Substitutions in an antibody against a cold shock domain-containing protein

The target is a bacterial cold shock domain-containing protein: MARGTIKWFNGDKGYGFIQAENGGRDIFVHRTAVEGLGFNEVLREGELVEYTLRQTPKGPQAVDVERLQDQLL

The starting antibody Fv, numbered sequentially along each chain: VH: EVQLVESGGGLVQPGGSLRLSCAASGFTFSDYTMHWVRQAPGKGLEWVASIIVIFDITSYADSVKGRFTISADTSKNTAYLQMNSLRAEDTAVYYCARDRASLDSDDEDLSGIEYWGQGTLVTVSS VL: DIQMTQSPSSLSASVGDRVTITCRASQSIDDNLAWYQQKPGKAPKLLIYSASKLQSGVPSRFSGSRSGTDFTLTISSLQPEDFATYYCQQEEGFIPILTFGQGTKVEIK

In silico complex, binder last:
């Protein structure tokens, strides 16, 4: 399991990128990988997530994404 | 055996529309990224559009944004390129192409285009 | 946008010569570069993927290498069947945005 924050998420296209806690390449996330994400919900910039890192030929991808908290401040 | 067969090319007037098809077989269509790449007569290769089939994520060259739409129909194993507002500079052979690596693979080998169709000619002329 | 600058635009060489073609990326693309061969009237054929990996069925006289943003395709001993145009192509990142070099026409003397 890895941790990071949402760098950005495009709600219309259903994908975005995670900035990994330890740096490195931005990690692709599709809405279908996010546990408990409602039909009209989007991930927000800065939101903390925990995920399983999957390496793919196109780069790192997040699967089994869990939103750790919905309040950062 | 992987096969990609383009169809739908032809002669069209400027401002017109045309829809290209790419029938795919011999692989799990939804696991791959598909591309359209064109080549004007006597010129080099130019990327046009791509689709990550499983996610329906599309991308376009600046020269075609707003005019062309790539799509895929997994029930027919077919990719499409809808071309609108055609211009003379769109005259080219259009290749359908498939990425080398499956997105379902945990192989970290990077991209490249392994399979290409034989191309379909689009001529935009008055 | 990532630009690929391929050179030379053309060259003439003799059978048995060592031939080198280069591409320079306008920014880092890691090893995300492929090389293609295209003969007149044919679709391109993949030679090298991931900058240096030889595609199955491609003769071992073809090789690729990277130094920073500079990429090189080498034909160690040119054969008559290697008359063709060669293209580099990059794709970096999860979302596919591709750029081809302008091409290098190789002619056999």

All structures and binding changes described here are computed, not measured.

What happens with L to T at position 103 of VH, in CDR-H3? Predicted binding is reduced. VH L103 makes a backbone hydrogen bond to target R54, whereas threonine only grazes target R54 and T56. VH S105 also loses its backbone hydrogen bond to that arginine, suggesting that the shorter, beta-branched side chain shifts the loop. The starting design remains the incumbent, the best design so far.

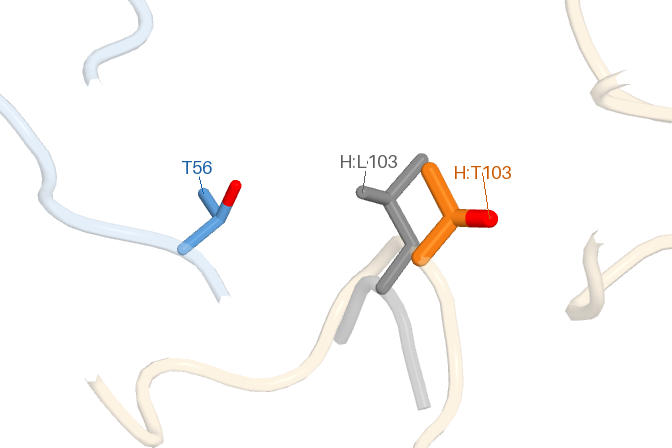
L to T at VH position 103 near target T56, with the old side chain gray, the new one orange and the target blue. In every panel, a dashed line is a polar contact in that particular model; the text counts only contacts that most of the models share.

How does G to A at position 93 of VL, in CDR-L3, fare? The variant ranks lower and is dropped. Glycine lightly brushes target K58, and alanine extends this faint contact to target R25 and G59. Nearby, VL F94 gains packing on target T56 and VL I95 on target W8, so the contacts do not explain the decline.

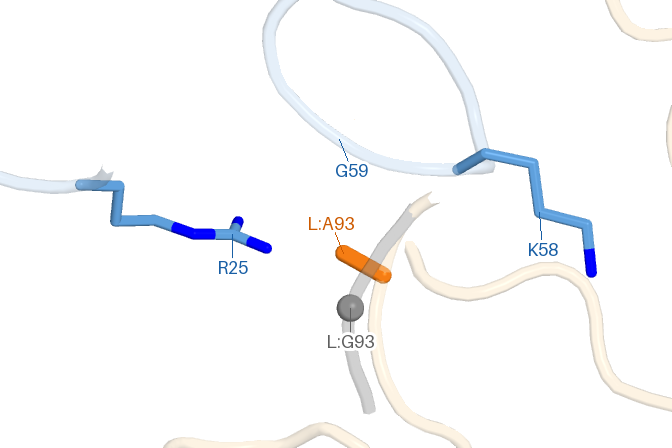
G to A at VL position 93, with target R25, K58 and G59.

What follows from D to Y at position 107 of VH, in CDR-H3? Predicted binding is essentially unchanged, and the incumbent stays. Aspartate skims target T56 and P57, and tyrosine adds only a glancing contact with target Q55. Neither engages firmly, which may be why exchanging a charge for a ring matters so little.

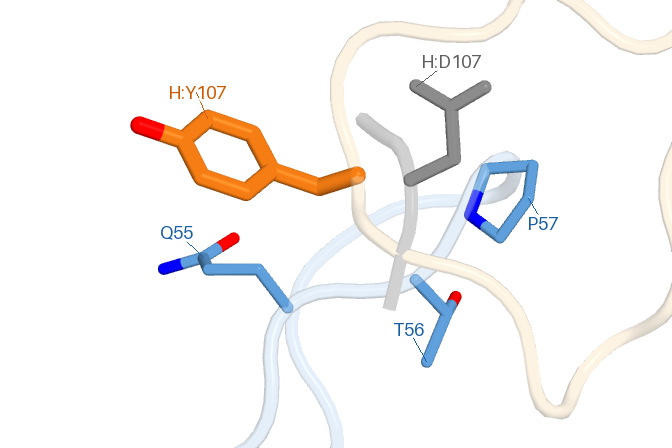
D to Y at VH position 107, with target Q55, T56 and P57.

Where does E to D at position 91 of VL, in CDR-L3, rank? It ranks higher and becomes the incumbent. Both acids form a salt bridge with target K58, and elsewhere VL F94 loses its packing on target Q61, so no new contact accounts for the gain. Aspartate is shorter by a methylene group and may hold its charge against the lysine with less crowding or flexibility.

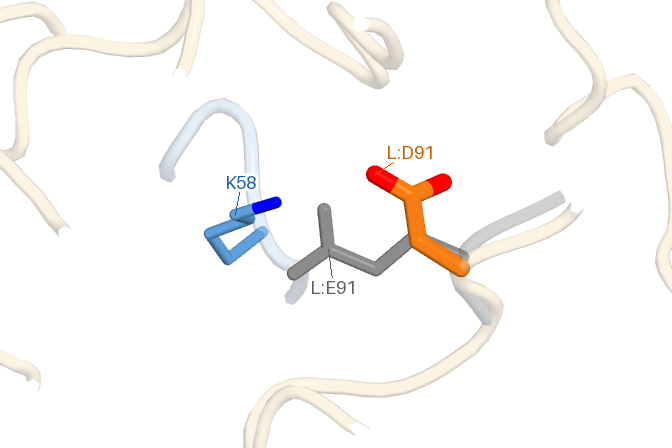
E to D at VL position 91, beside target K58.

What does A to G at position 101 of VH, in CDR-H3, do? Predicted binding is improved, and the substitution joins VL D91 in the incumbent. Alanine rests against target P57 and K58, while glycine hardly reaches the proline.

The gains lie further along the loop. VH D106 forms a salt bridge with target R54, VH D107 settles against target P57, and VH S111 hydrogen bonds to that proline, backbone to backbone. In exchange, VH D104 loses its backbone hydrogen bond to target R54, VH L110 its packing on target P57, and VL F94 its packing on target F17. Removing the methyl group plausibly gives the loop the room or flexibility to fit the target differently.

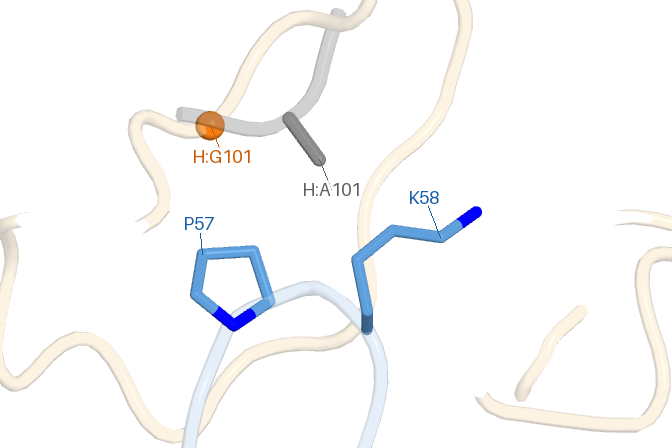
A to G at VH position 101, with target P57 and K58.

How does D to Y at position 91 of VL compare with the incumbent? It underperforms by a wide margin in silico, so aspartate stays. The salt bridge to target K58 becomes a hydrogen bond. Although VL F94 regains target F17, VL D30 loses a salt bridge with target R25, and VH D107 and S111 no longer pack against target P57. A compact negative charge appears to suit the lysine much better than a bulky neutral ring.

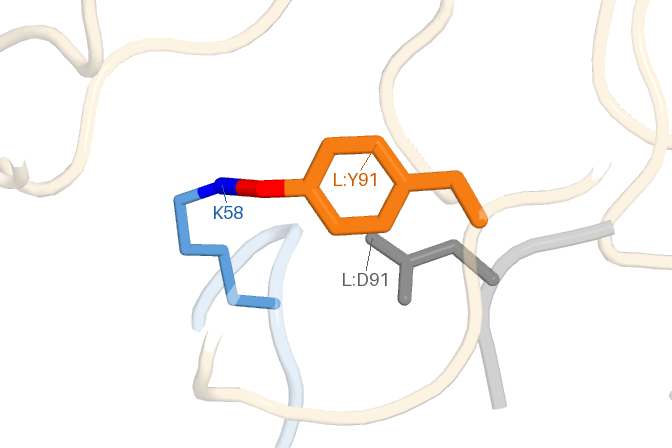
D to Y at VL position 91, beside target K58.

What is the effect of G to R at position 101 of VH? Predicted binding is sharply reduced, and glycine is kept. Glycine sits just within reach of target P57, but the arginine variant cannot be placed reliably, so its contacts are unknown. A long, positive side chain could crowd the loop and repel nearby target K58.

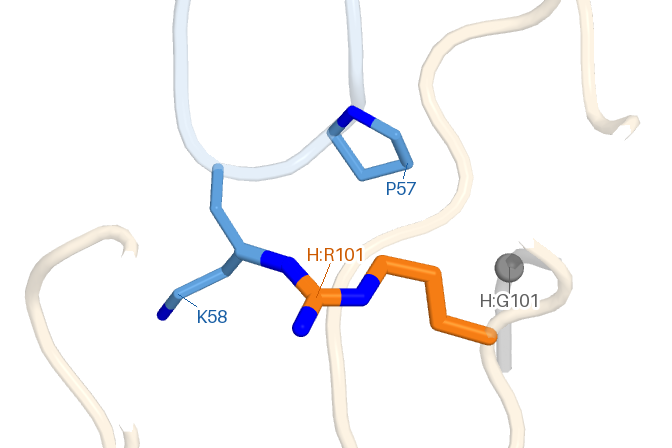
G to R at VH position 101, with target P57 and K58.

What comes of S to H at position 111 of VH, in CDR-H3? The variant ranks lower and is set aside. Serine lies against target P57 and shares a main-chain hydrogen bond with it, whereas histidine leans on target K58. VH S105 picks up packing on the proline, but VH D107 loses it, VH E108 loses its packing on target Q55, and the bridge from VL D30 to target R25 breaks. The ring seems to disturb a loop arrangement that serine supports.

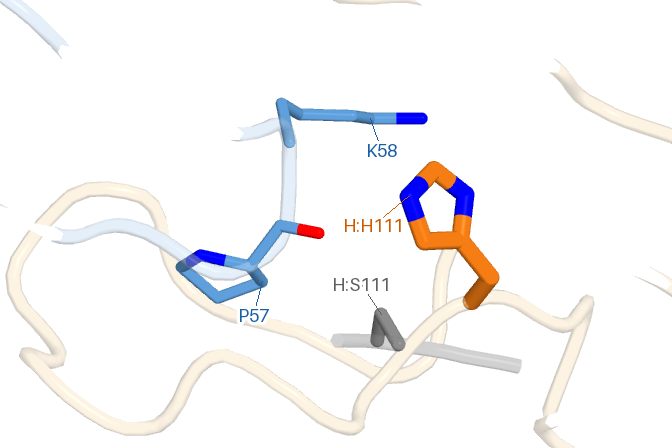
S to H at VH position 111, with target P57 and K58.

How does T to I at position 33 of VH, in CDR-H1, turn out? It ranks about level with the incumbent and is not adopted. Threonine scarcely meets target K58, while the more hydrophobic isoleucine packs against it. Around target P57, VH S105 and L110 gain contacts as VH D107 and S111 lose theirs, so the gains and losses may cancel.

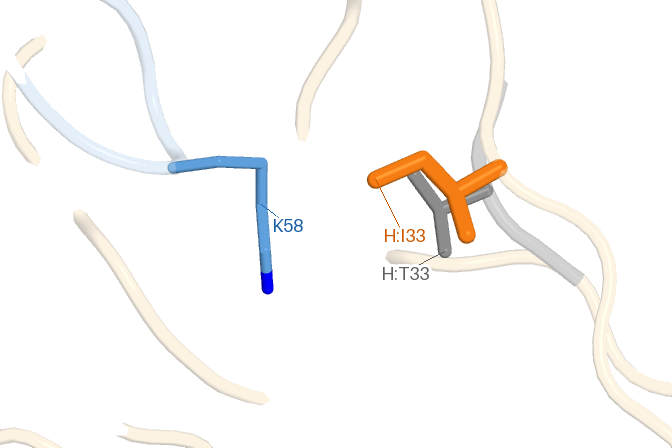
T to I at VH position 33, beside target K58.

What happens with L to V at position 103 of VH? Predicted binding is greatly reduced, so leucine stays. In the incumbent, leucine lies against target K58, but valine only brushes target T56, P57 and Q61. Target R54 loses both its hydrogen bond with VH S105 and its salt bridge with VH D106. Like threonine, valine is shorter and branches next to the backbone, and either feature could unsettle the loop.

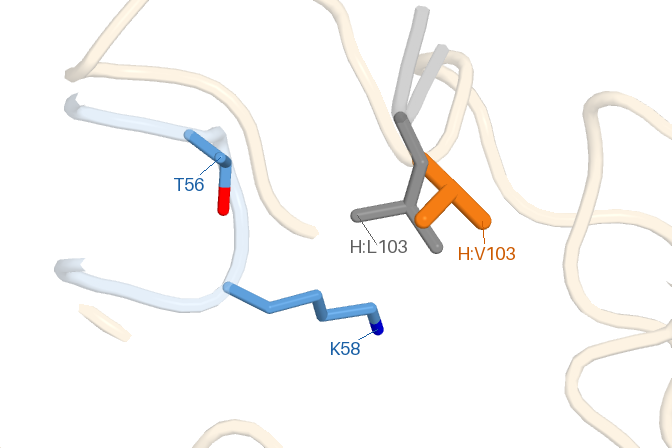
L to V at VH position 103, with target T56 and K58.

How does G to A at position 93 of VL fare now that VL D91 and VH G101 are present? It again underperforms in silico and is dropped. Glycine has only faint contact with target R25 and K58, while alanine packs against the lysine and makes a backbone hydrogen bond to it. However, VL I95 loses its packing on target Y15 and F28. With alanine ranking lower in both backgrounds, CDR-L3 may rely on a backbone shape that glycine adopts more easily.

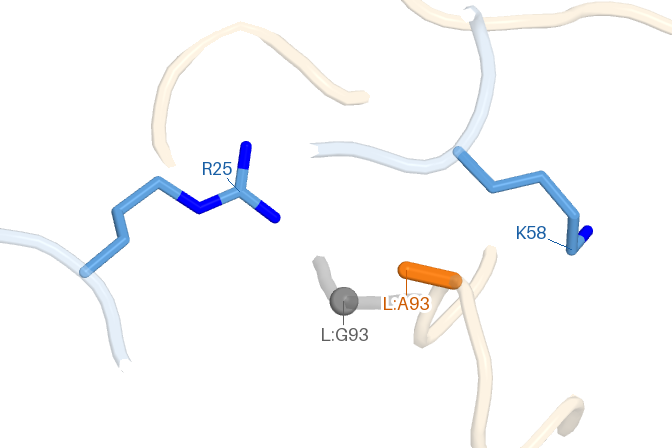
G to A at VL position 93, with target R25 and K58.

Where does G to F at position 101 of VH rank? It ranks far lower, leaving the incumbent in place. The ring presses on target T56, P57 and K58, where glycine merely grazes the proline, and VL E92 gains a salt bridge with target R25. Yet VH L103 loses its packing on target K58, VH D106 its bridge to target R54, and VH D107 its packing on target P57. Taken with alanine and arginine, this suggests that a side chain here costs the surrounding loop more than it contributes.

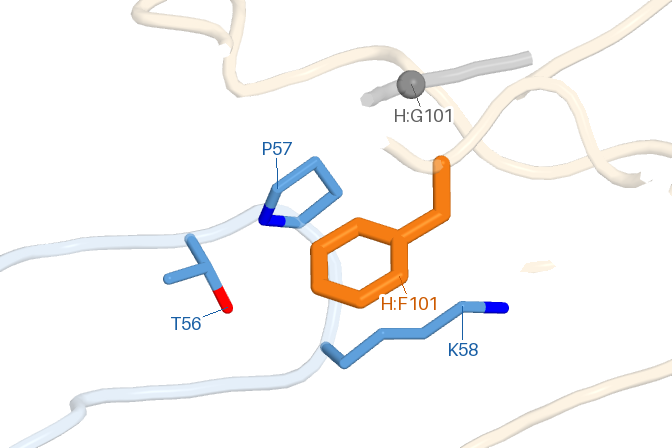
G to F at VH position 101, with target T56, P57 and K58.

What does L to I at position 103 of VH do? Predicted binding is strongly reduced, and leucine is retained. Isoleucine still lies against target K58 and adds a backbone hydrogen bond to target R54, as does VH D104. But VH S105 loses its bond to that arginine, VH S111 its packing on target P57, and VL D30 its bridge to target R25. Isoleucine matches leucine in size, so the beta branching it shares with threonine and valine is the likelier common cause.

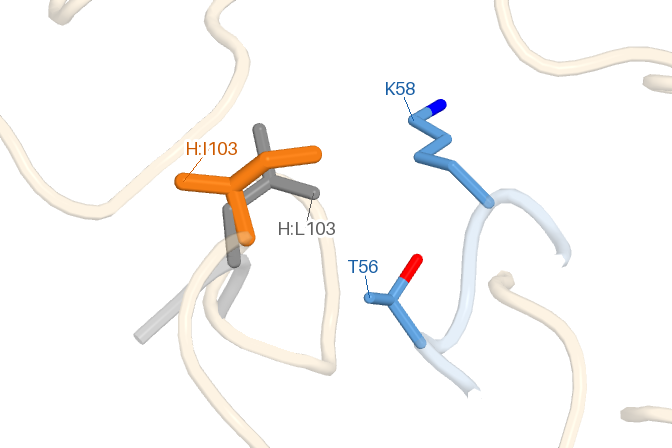
L to I at VH position 103, with target T56 and K58.

What follows from F to L at position 94 of VL, in CDR-L3? The variant underperforms heavily in silico and is discarded. Phenylalanine nestles among target F28, K58, G59 and Q61, whereas the leucine variant has no dependable modelled placement. Leucine is also hydrophobic, so the breadth and flatness of the aromatic ring probably matter here.

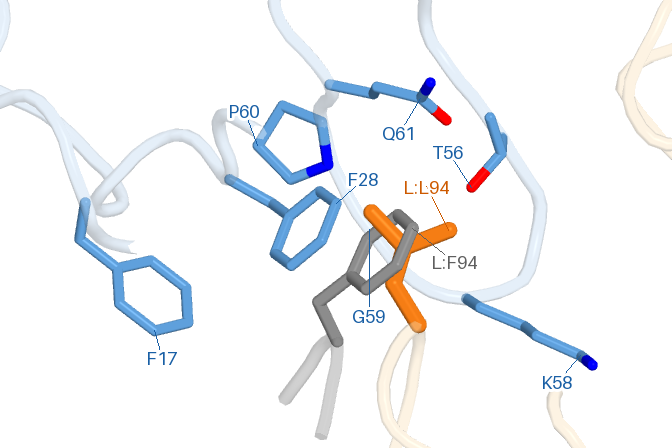
F to L at VL position 94, with target residues including F28, K58, G59 and Q61.

How does S to A at position 102 of VH, in CDR-H3, compare? Predicted binding is reduced, so serine stays. Both residues make only marginal contact with target P57, which leaves no direct explanation. The hydroxyl may help shape the loop, since without it VH S105 loses its backbone hydrogen bond to target R54, and VH D107 and S111 lose their packing on the proline.

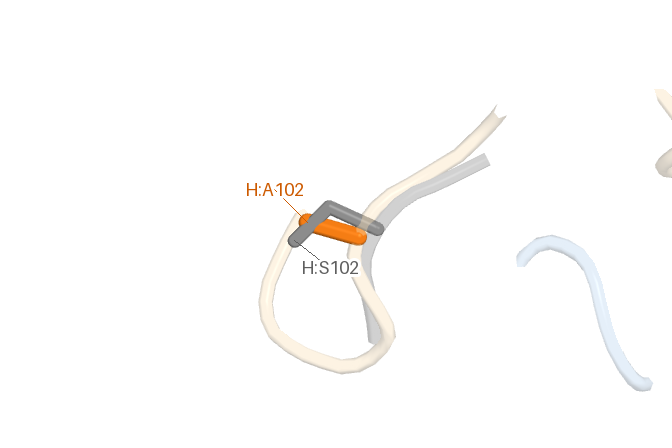
S to A at VH position 102, with no target residue close enough to be drawn.

What is the effect of P to W at position 96 of VL, in CDR-L3? The variant ranks much lower and is not kept. Proline only skims target K58, and the tryptophan complex is too uncertain for its contacts to be read. Proline may brace the loop carrying VL F94 and I95, or there may simply be no room for tryptophan.

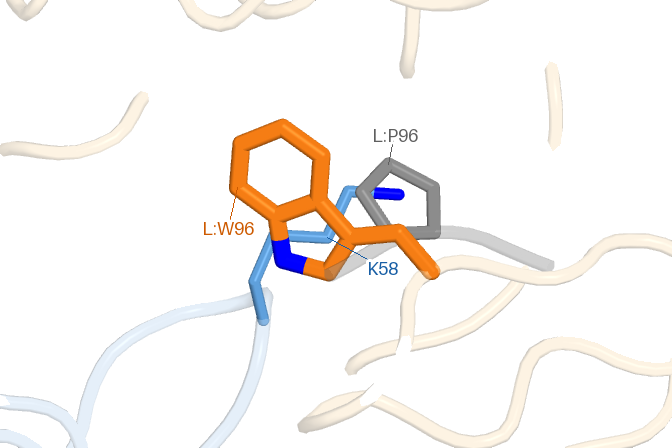
P to W at VL position 96, beside target K58.

What comes of F to R at position 94 of VL? Predicted binding is steeply reduced, and phenylalanine remains. No trustworthy arrangement emerges to show what replaces the ring's packing against target F28, K58, G59 and Q61. Like leucine, arginine lacks the aromatic ring, and its positive charge may be a further liability beside the lysine.

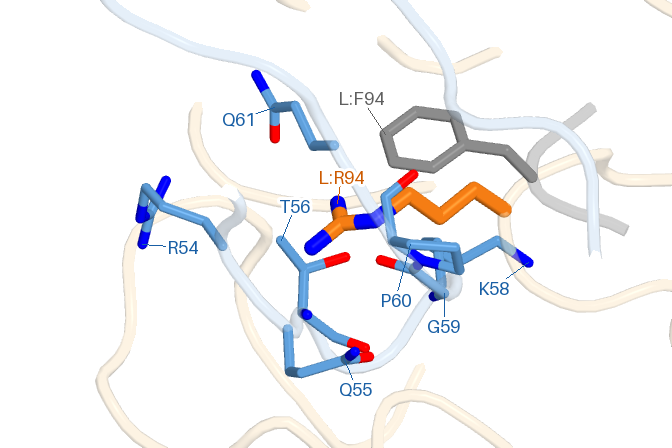
F to R at VL position 94, laid onto the incumbent's pose, with target residues including K58, G59 and Q61.

How does T to R at position 33 of VH turn out? It ranks far below the incumbent, which stays. Threonine sits at the edge of target K58, and the arginine variant yields no reliable contacts to compare. Since isoleucine is tolerated here, arginine's greater length or its repulsion of the lysine is a plausible cause.

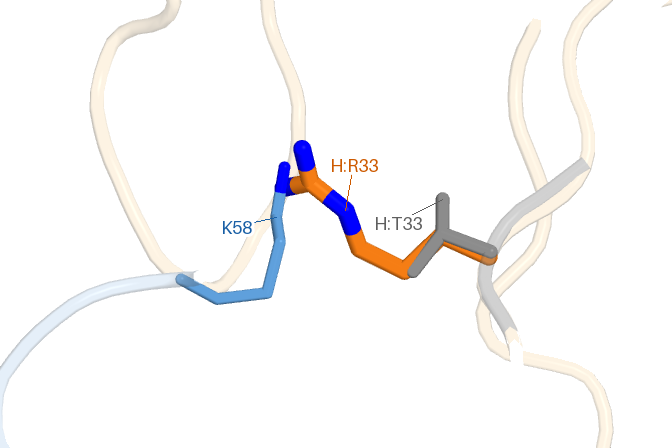
T to R at VH position 33, laid onto the incumbent's pose, beside target K58.

The best design overall carries E to D at position 91 of VL and A to G at position 101 of VH. It ranks higher than the start, and its interface is predicted with moderate confidence.

Its sequence: VH: EVQLVESGGGLVQPGGSLRLSCAASGFTFSDYTMHWVRQAPGKGLEWVASIIVIFDITSYADSVKGRFTISADTSKNTAYLQMNSLRAEDTAVYYCARDRGSLDSDDEDLSGIEYWGQGTLVTVSS VL: DIQMTQSPSSLSASVGDRVTITCRASQSIDDNLAWYQQKPGKAPKLLIYSASKLQSGVPSRFSGSRSGTDFTLTISSLQPEDFATYYCQQDEGFIPILTFGQGTKVEIK

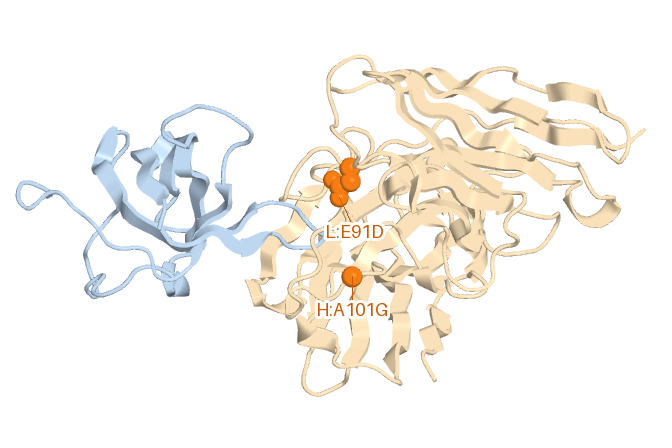
The whole final complex, with the target pale blue, the binder pale orange and the side chains that differ from the start as orange spheres.

The predictions favor a binder that surrounds target K58 with acids and hydrophobic packing. VH D99 and VL D91 supply the charge, with aspartate preferred to glutamate or tyrosine at the VL position. The packing calls for leucine at VH position 103 and is best served by phenylalanine at VL position 94. VH F55, VH I57 and VL I95 cover the target's aromatic patch of Y15, F17, F28 and H30, although no variant tests them.

They also favor glycine at VH position 101 and serine at VH positions 102 and 111, apparently letting CDR-H3 lie along target R54, Q55 and P57. VH D106 and VL D30 pair with target R54 and R25, respectively, and VL G93 and P96 are best kept. The changes to avoid are arginine near target K58, bulk at VH position 101 or VL positions 91 and 96, beta branching at VH position 103, and loss of the ring at VL position 94. An added contact is no guarantee of better predicted binding when neighboring residues lose theirs.